Designing a minibinder for a basic surface of an FMN reductase-like protein

A surface crowded with arginine and lysine poses a chemical problem. These side chains are long, mobile and well hydrated, so a binder must repay the cost of holding them still and displacing their water. Our site is such a surface, on an NADPH-dependent FMN reductase-like domain-containing protein from Bacteroidales.

Target sequence: MRVLIINSSPRRKGNISRLLDRAAQVAVSAGADCRVINLYDKNIRQCVACMVCRTKLSCPIPDDMSEIADAITQADRIVIGAPCYWANMPGVLKTMFDRLVYLFIAKSRRGLPLPLLKGRKALIISTATTPMPFARLFGQTSGTVKSIRRILKLGGIKAIPSIQIGGTMDRDISDADLRRVDRRMTKLLK

Starting binder, 66 residues: SFYDEFVAYSRRWIRSYDDDIEDAREARRETGDDDELRNLANEERDLEDERDDNREVLRQFIRAYQ

Co-folded model of the target and the binder:
């Protein structure tokens, strides 16, 4: 089983990275091949809407997106960690997805989107610094999860129930949070 | 026809929410943590709302096309 972990947080010692480190530990302990991609370590240029990928089935921009596309193609399971930026995913994660439309979706003759990544499952982990219940009131982690889940679903990737943790300004992630990662990873790896 | 393709596609898309909703319900039954219960209930509700919105779009399309 091949597990890909995508870290969209810039903070390698922050809460998202710590939760993803635990997810990686569970994957390795279960005997999976685990690969971690930290998006802030990668050269990811914005999509320029050239539309070349619709005929060539690859993006011509010479950057780290070819590595990321290959990793997604090879993965059986995907874990995405995303801090909440404006009740949505971080810009680097969205930029990654914008460069991957050709990988996720084909078009039928009538223009209907057809998923290209069926058979893969994903777990989304999102955190917000805003104290609870305000993070829930403002939809900070739920909005982030919704945006990512819709992209995954269009590509045919099944997202299992997410992990959402608000209030990280006031406390570090807890042992209960880590046990939640353990349980959800166990579900993901089945 | 485009009508037949859209209806069949939309029915498959709408059905795909049923498993996602059940997964959220199962996760709710397996947790005792109040914050996780609230987050999973919210996630279940969001999925149900998305499915219901898509059902309404399909209903309107069928009515308008005929």
């Amino acid at each position: 089983m091949r597990v890909l972990i995508i870290n969209s947080s810039p903070r390698r010692k922050g809460n998202i990275s710590r939760l993803l480190d635990r997810a990686a530990q569970v994957a390795v302990s279960a005997g999976a091949d685990c690969r971690v991609i930290n998006l802030y370590d990668k050269n990811i240029r914005q999509c320029v809407a050239c539309m070349v990928c619709r005929t060539k089935l690859s993006c011509p921009i010479p950057d780290d997106m070819s590595e990321i596309a290959d990793a997604i193609t090879q993965a059986d399971r995907i874990v995405i960690g995303a801090p909440c930026y404006w009740a949505n995913m971080p810009g680097v994660l969205k930029t990654m997805f914008d460069r991957l439309v050709y990988l996720f979706i084909a078009k039928s003759r009538r223009g209907l989107p057809l998923p290209l990544l069926k058979g893969r499952k994903a777990l989304i982990i999102s955190t917000a610094t805003t104290p609870m219940p305000f993070a829930r009131l403002f939809g900070q982690t739920s909005g982030t999860v919704k945006s990512i889940r819709r992209i995954l679903k269009l590509g045919g990737i099944k997202a299992i129930p997410s992990i959402q943790i608000g209030g990280t300004m006031d406390r570090d992630i807890s042992d209960a949070d880590l046990r939640r990662v353990d349980r959800r990873m166990t579900k993901l790896l089945k | 026809s485009f009508y037949d393709e859209f209806v069949a596609y939309s029915r498959r898309w709408i059905r795909s929410y049923d498993d996602d909703i059940e997964d959220a319900r199962e996760a709710r039954r397996e947790t005792g943590d109040d914050d996780e219960l609230r987050n999973l209930a919210n996630e279940e509700r969001d999925l149900e709302d998305e499915r219901d919105d898509n059902r309404e779009v399909l209903r309107q399309f069928i009515r308008a096309y005929q």

The binder meets the target with two helices and the loop between them. All structures here are predicted, and every verdict on binding is computed from them rather than measured. Each variant is built on the best design so far, called the current lead, and compared with it.

We begin with E to Q at position 5 and Y to D at position 17, in helix 1. E5 touches target L112 and forms a salt bridge with R110, while Y17 rests on target K153. The predicted effect is that binding gets neither stronger nor weaker. Q5 loses its bridge and D17 gains one to K153, so the changes may offset each other. The starting design remains the lead.

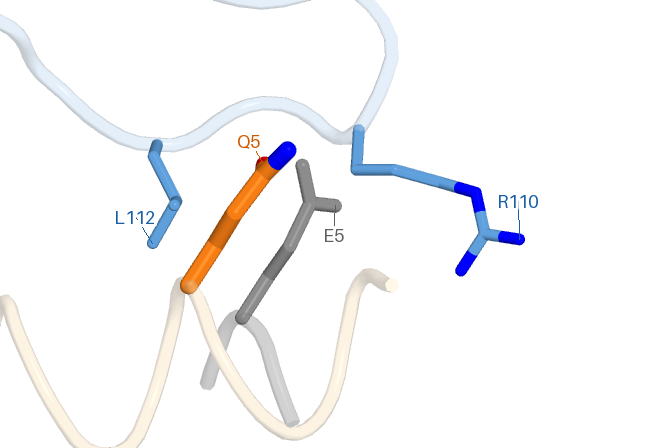
E to Q at position 5 near target R110 and L112, with the old side chain gray, the new one orange and target residues blue. In every panel, a dashed line is a polar contact in that particular model; some don't hold up in repeat predictions, and the text doesn't count them.

Next come N to S at position 39 and N to Q at position 42, in helix 2. N39 hydrogen-bonds to target R136 and the Q164 backbone, and N42 grazes target S142. Due to these mutations, the modelled interaction is reinforced. Both new residues make only faint contact, and binder D33 and D35 lose salt bridges, so the contacts do not explain the gain. Both mutations are kept.

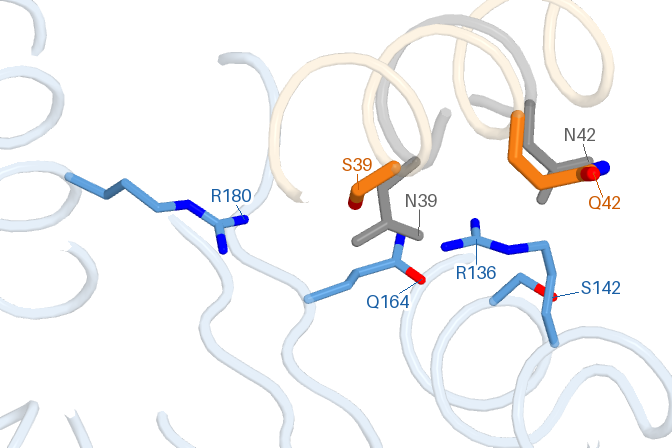
N to S at position 39 and N to Q at position 42, with target R136, S142, Q164 and R180.

F2 lies against target R110, and D46 against target K146. Introduce F to Y at position 2 and D to P at position 46, and what you get is no real shift in predicted binding. Y2 still lies on R110, while P46 has no lasting partner. Proline usually strains a helix, but new contacts from binder S16, S39 and Q42 may compensate. Neither mutation is kept.

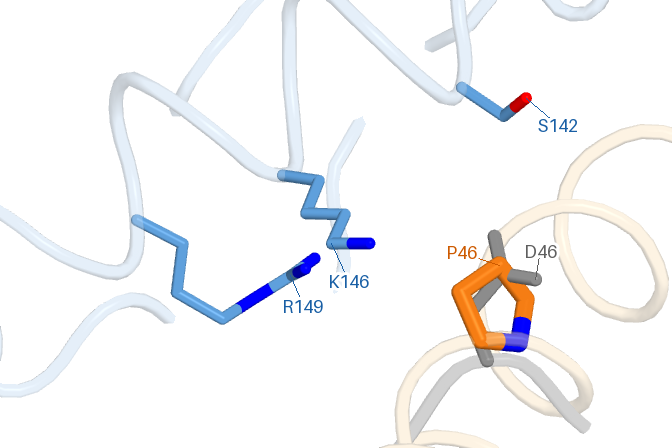
D to P at position 46, with target S142, K146 and R149.

Now take F to D at position 2, D to Q at position 23 and T to L at loop position 31. F2 touches target R110, D23 pairs with target K158 and rests on P161, and T31 brushes target R183. The expected effect is that binding gets weaker. D2 gains a bridge to R110, but Q23 and binder D20 no longer pair with K158, nor binder E26 with target K187. Those losses probably outweigh the gain.

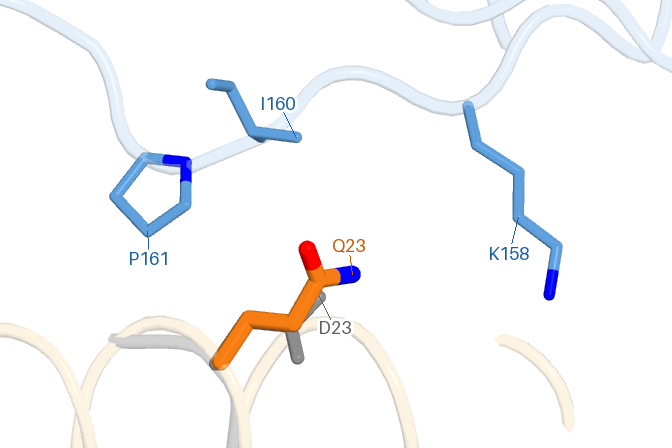
D to Q at position 23, with target K158, I160 and P161.

Consider E to G at position 30 and E to I at position 43. E30, in helix 1, pairs with target K187. E43, in helix 2, pairs with target R149, lies on P161 and hydrogen-bonds to the side chain and backbone of S162. Due to these mutations, the predicted interaction is undermined. Both replacements only skim the target, and the missing polar bonds are a plausible cause.

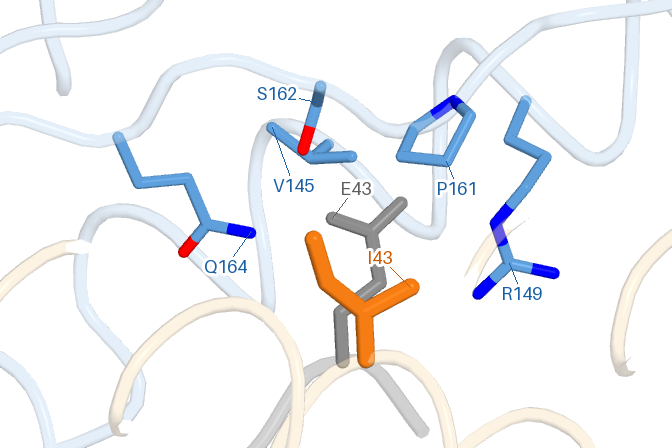
E to I at position 43, with target R149, P161, S162 and Q164.

E5 pairs with target R110, D46 touches target K146, and E50, in helix 2, bridges target R149 and R150. Introduce E to Q at position 5, D to E at position 46 and E to V at position 50, and you get a steep decline in predicted binding. No reliable bound arrangement emerges. Earlier variants tolerated changes at positions 5 and 46, so suspicion falls on the loss of E50.

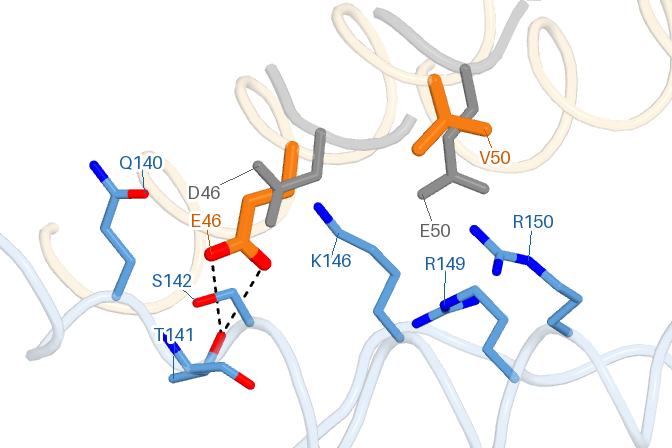
D to E at position 46 and E to V at position 50, with target K146, R149 and R150.

Back in helix 1, we have W to I at position 13 and D to Y at position 19. W13 covers target K153 and L154, and D19 just reaches target K158. The computed effect is that binding gets much weaker. The binder cannot be placed with confidence. Short, branched isoleucine may fit poorly here, or the lost charge at position 19 may matter.

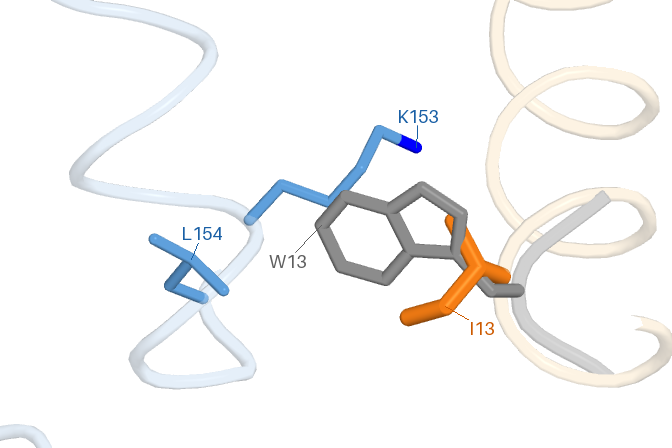
W to I at position 13, overlaid on the earlier design's pose, with target K153 and L154.

Another variant combines L to F at position 40 with E to R at position 43. L40 lightly touches target P161, S162 and R184, while E43 holds target R149 and S162. Due to this pair, the modelled interaction is severely undermined, and the pose becomes uncertain. Arginine beside R149 would probably be repelled, and phenylalanine may add crowding.

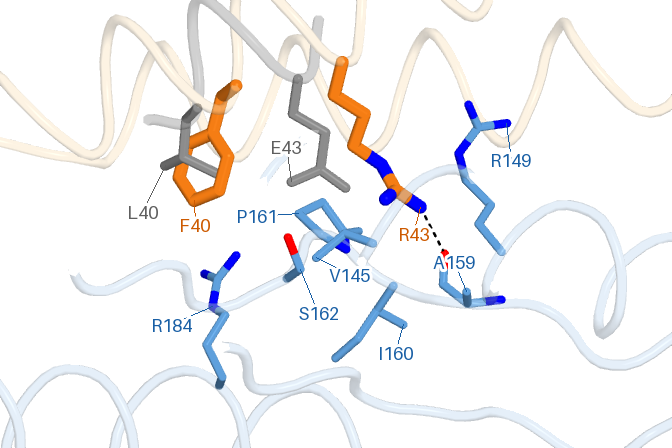
E to R at position 43 and L to F at position 40, with target R149, P161, S162 and R184.

F2 still sits on target R110, and E36, early in helix 2, lies along target R180 and pairs with R183 and R184. Introduce F to Y at position 2 and E to D at position 36, and you get an improvement in predicted binding. D36 pairs with R180 and R184, and binder D35 gains a bridge to target R171. Y2 only grazes R110, so the shorter acid is the likelier contributor, though it is not tested alone. This variant becomes the current lead.

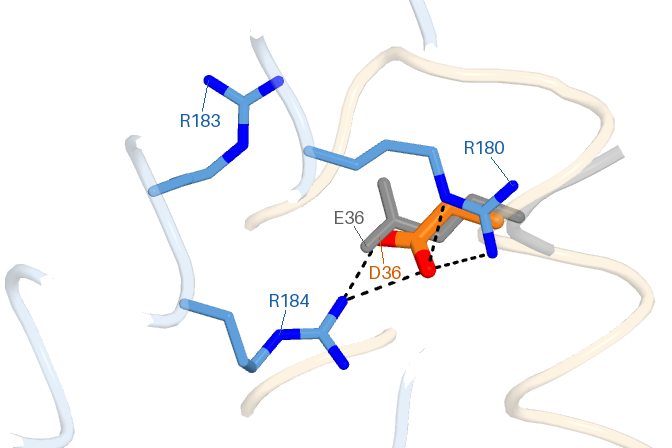
E to D at position 36, with target R180, R183 and R184.

Next are E to D at position 26, L to D at position 47 and E to Q at position 50. E26 pairs with target K187, L47 leans on target R149, and E50 bridges R149 and R150. The predicted effect is that binding gets weaker. D47 gains a bridge to R149, but D26 hardly reaches K187 and Q50 only hydrogen-bonds to R150. The new pairing apparently cannot repay those lost.

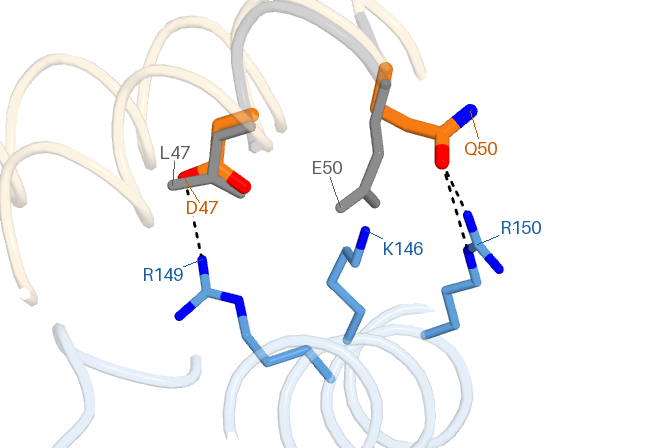
E to Q at position 50 and L to D at position 47, with target K146, R149 and R150.

Take W to M at position 13, A to V at position 24 and D to E at position 53. W13 covers target K153 and L154, A24 grazes target P161, and D53 has no stable partner. Due to these mutations, the computed interaction is reinforced. M13 stays on K153, V24 settles against P161, and E53 just reaches target R150. Fuller nonpolar contact with the proline may help, though the credit cannot be divided. All three enter the current lead.

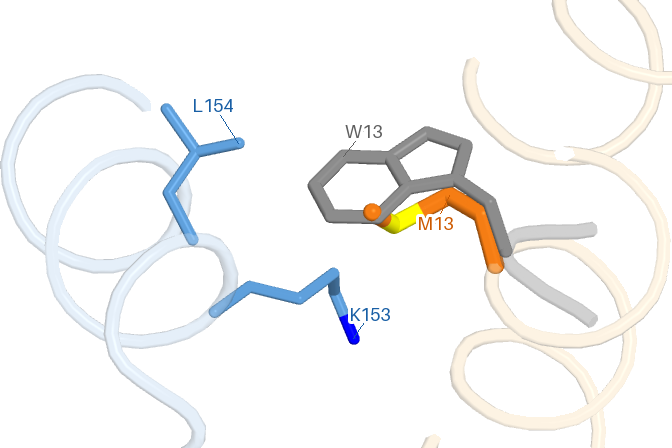
W to M at position 13, with target K153 and L154.

D36 pairs with target R180 and R184, and E50 with target R149 and R150. Introduce D to I at position 36 and E to K at position 50, and you get a sharp decline in predicted binding. There is no trustworthy pose to inspect. Removing one negative charge and reversing another probably leaves both arginine patches poorly matched.

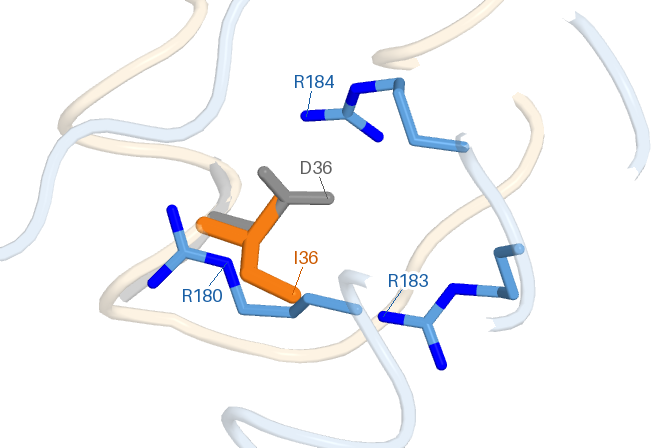
D to I at position 36, overlaid on the earlier design's pose, with target R180, R183 and R184.

Now consider D to W at position 46 and L to Y at position 47. In the current lead, D46 only brushes target S142 and R149, and L47 leans on R149. The expected effect is that binding gets weaker. W46 spreads over target K146, R149 and R150, and Y47 hydrogen-bonds to R149. These added contacts do not explain the decline, though large rings may displace water from charges without neutralizing them.

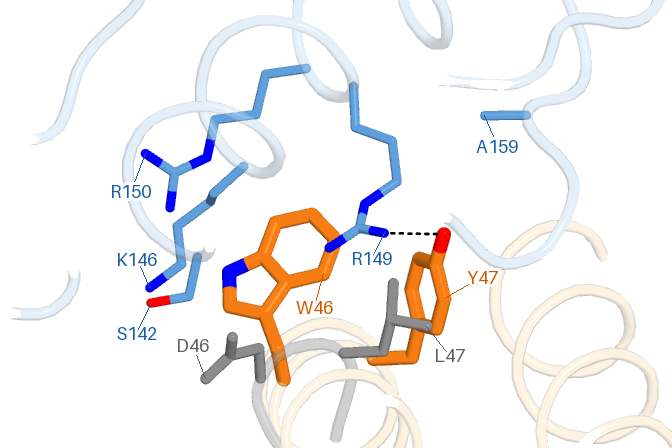
D to W at position 46 and L to Y at position 47, with target S142, K146, R149 and R150.

Another variant carries F to W at position 6, Y to W at position 17 and E to F at position 43. F6 grazes target L112, Y17 rests on target K153, and E43 bonds to target R149 and S162. Due to these mutations, the predicted interaction is badly undermined. W6 gains contact along target R110 to P113, and W17 stays on K153. F43 lies against target V145, R149, P161 and S162 but cannot make glutamate's polar bonds, which is probably the main cost.

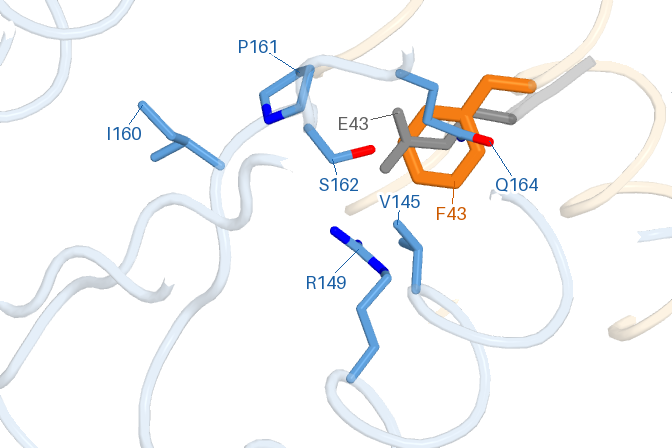
E to F at position 43, with target V145, R149, P161 and S162.

Y2 rests on target R110, and D36 bridges target R180 and R184. Introduce Y to N at position 2 and D to N at position 36, and you get a large decline in predicted binding. N2 hydrogen-bonds to R110 and N36 to R180, but the salt bridges at position 36 are gone. Asparagine is nearly the shape of aspartate, which points to charge, although losing the ring at position 2 may contribute.

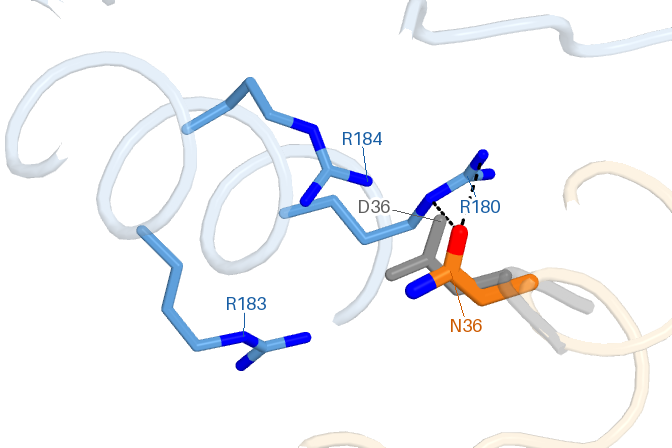
D to N at position 36, with target R180, R183 and R184.

The best design overall carries Y2, M13, V24, D36, S39, Q42 and E53. Its interface is confidently modelled, and its predicted binding is far better than that of the starting design.

Final sequence: SYYDEFVAYSRRMIRSYDDDIEDVREARRETGDDDDLRSLAQEERDLEDERDENREVLRQFIRAYQ

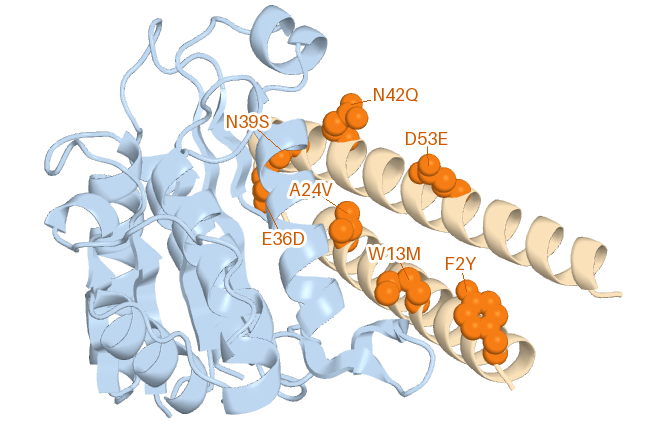
The final complex, with the target pale blue, the binder pale orange and side chains that differ from the start as orange spheres.

For this target, the predictions favor well-placed acids on binder helix 2: aspartate at position 36 for target R180 and R184, glutamate at 43 for R149 and S162, and glutamate at 50 for R149 and R150. Every variant that removes one of these charges fares worse, though always alongside other mutations. On helix 1, acids at 20, 23, 26 and 30 meet target K153, K158 and K187.

Between the charges, the favored design uses medium-sized nonpolar side chains, with M13 on target K153, V24 on target P161 and L47 on target R149, while tyrosines at 2, 9 and 17 add further packing. The predictions argue against neutral or positive residues at 36, 43 and 50 and, more tentatively, against isoleucine at 13 or paired bulky rings at 46 and 47.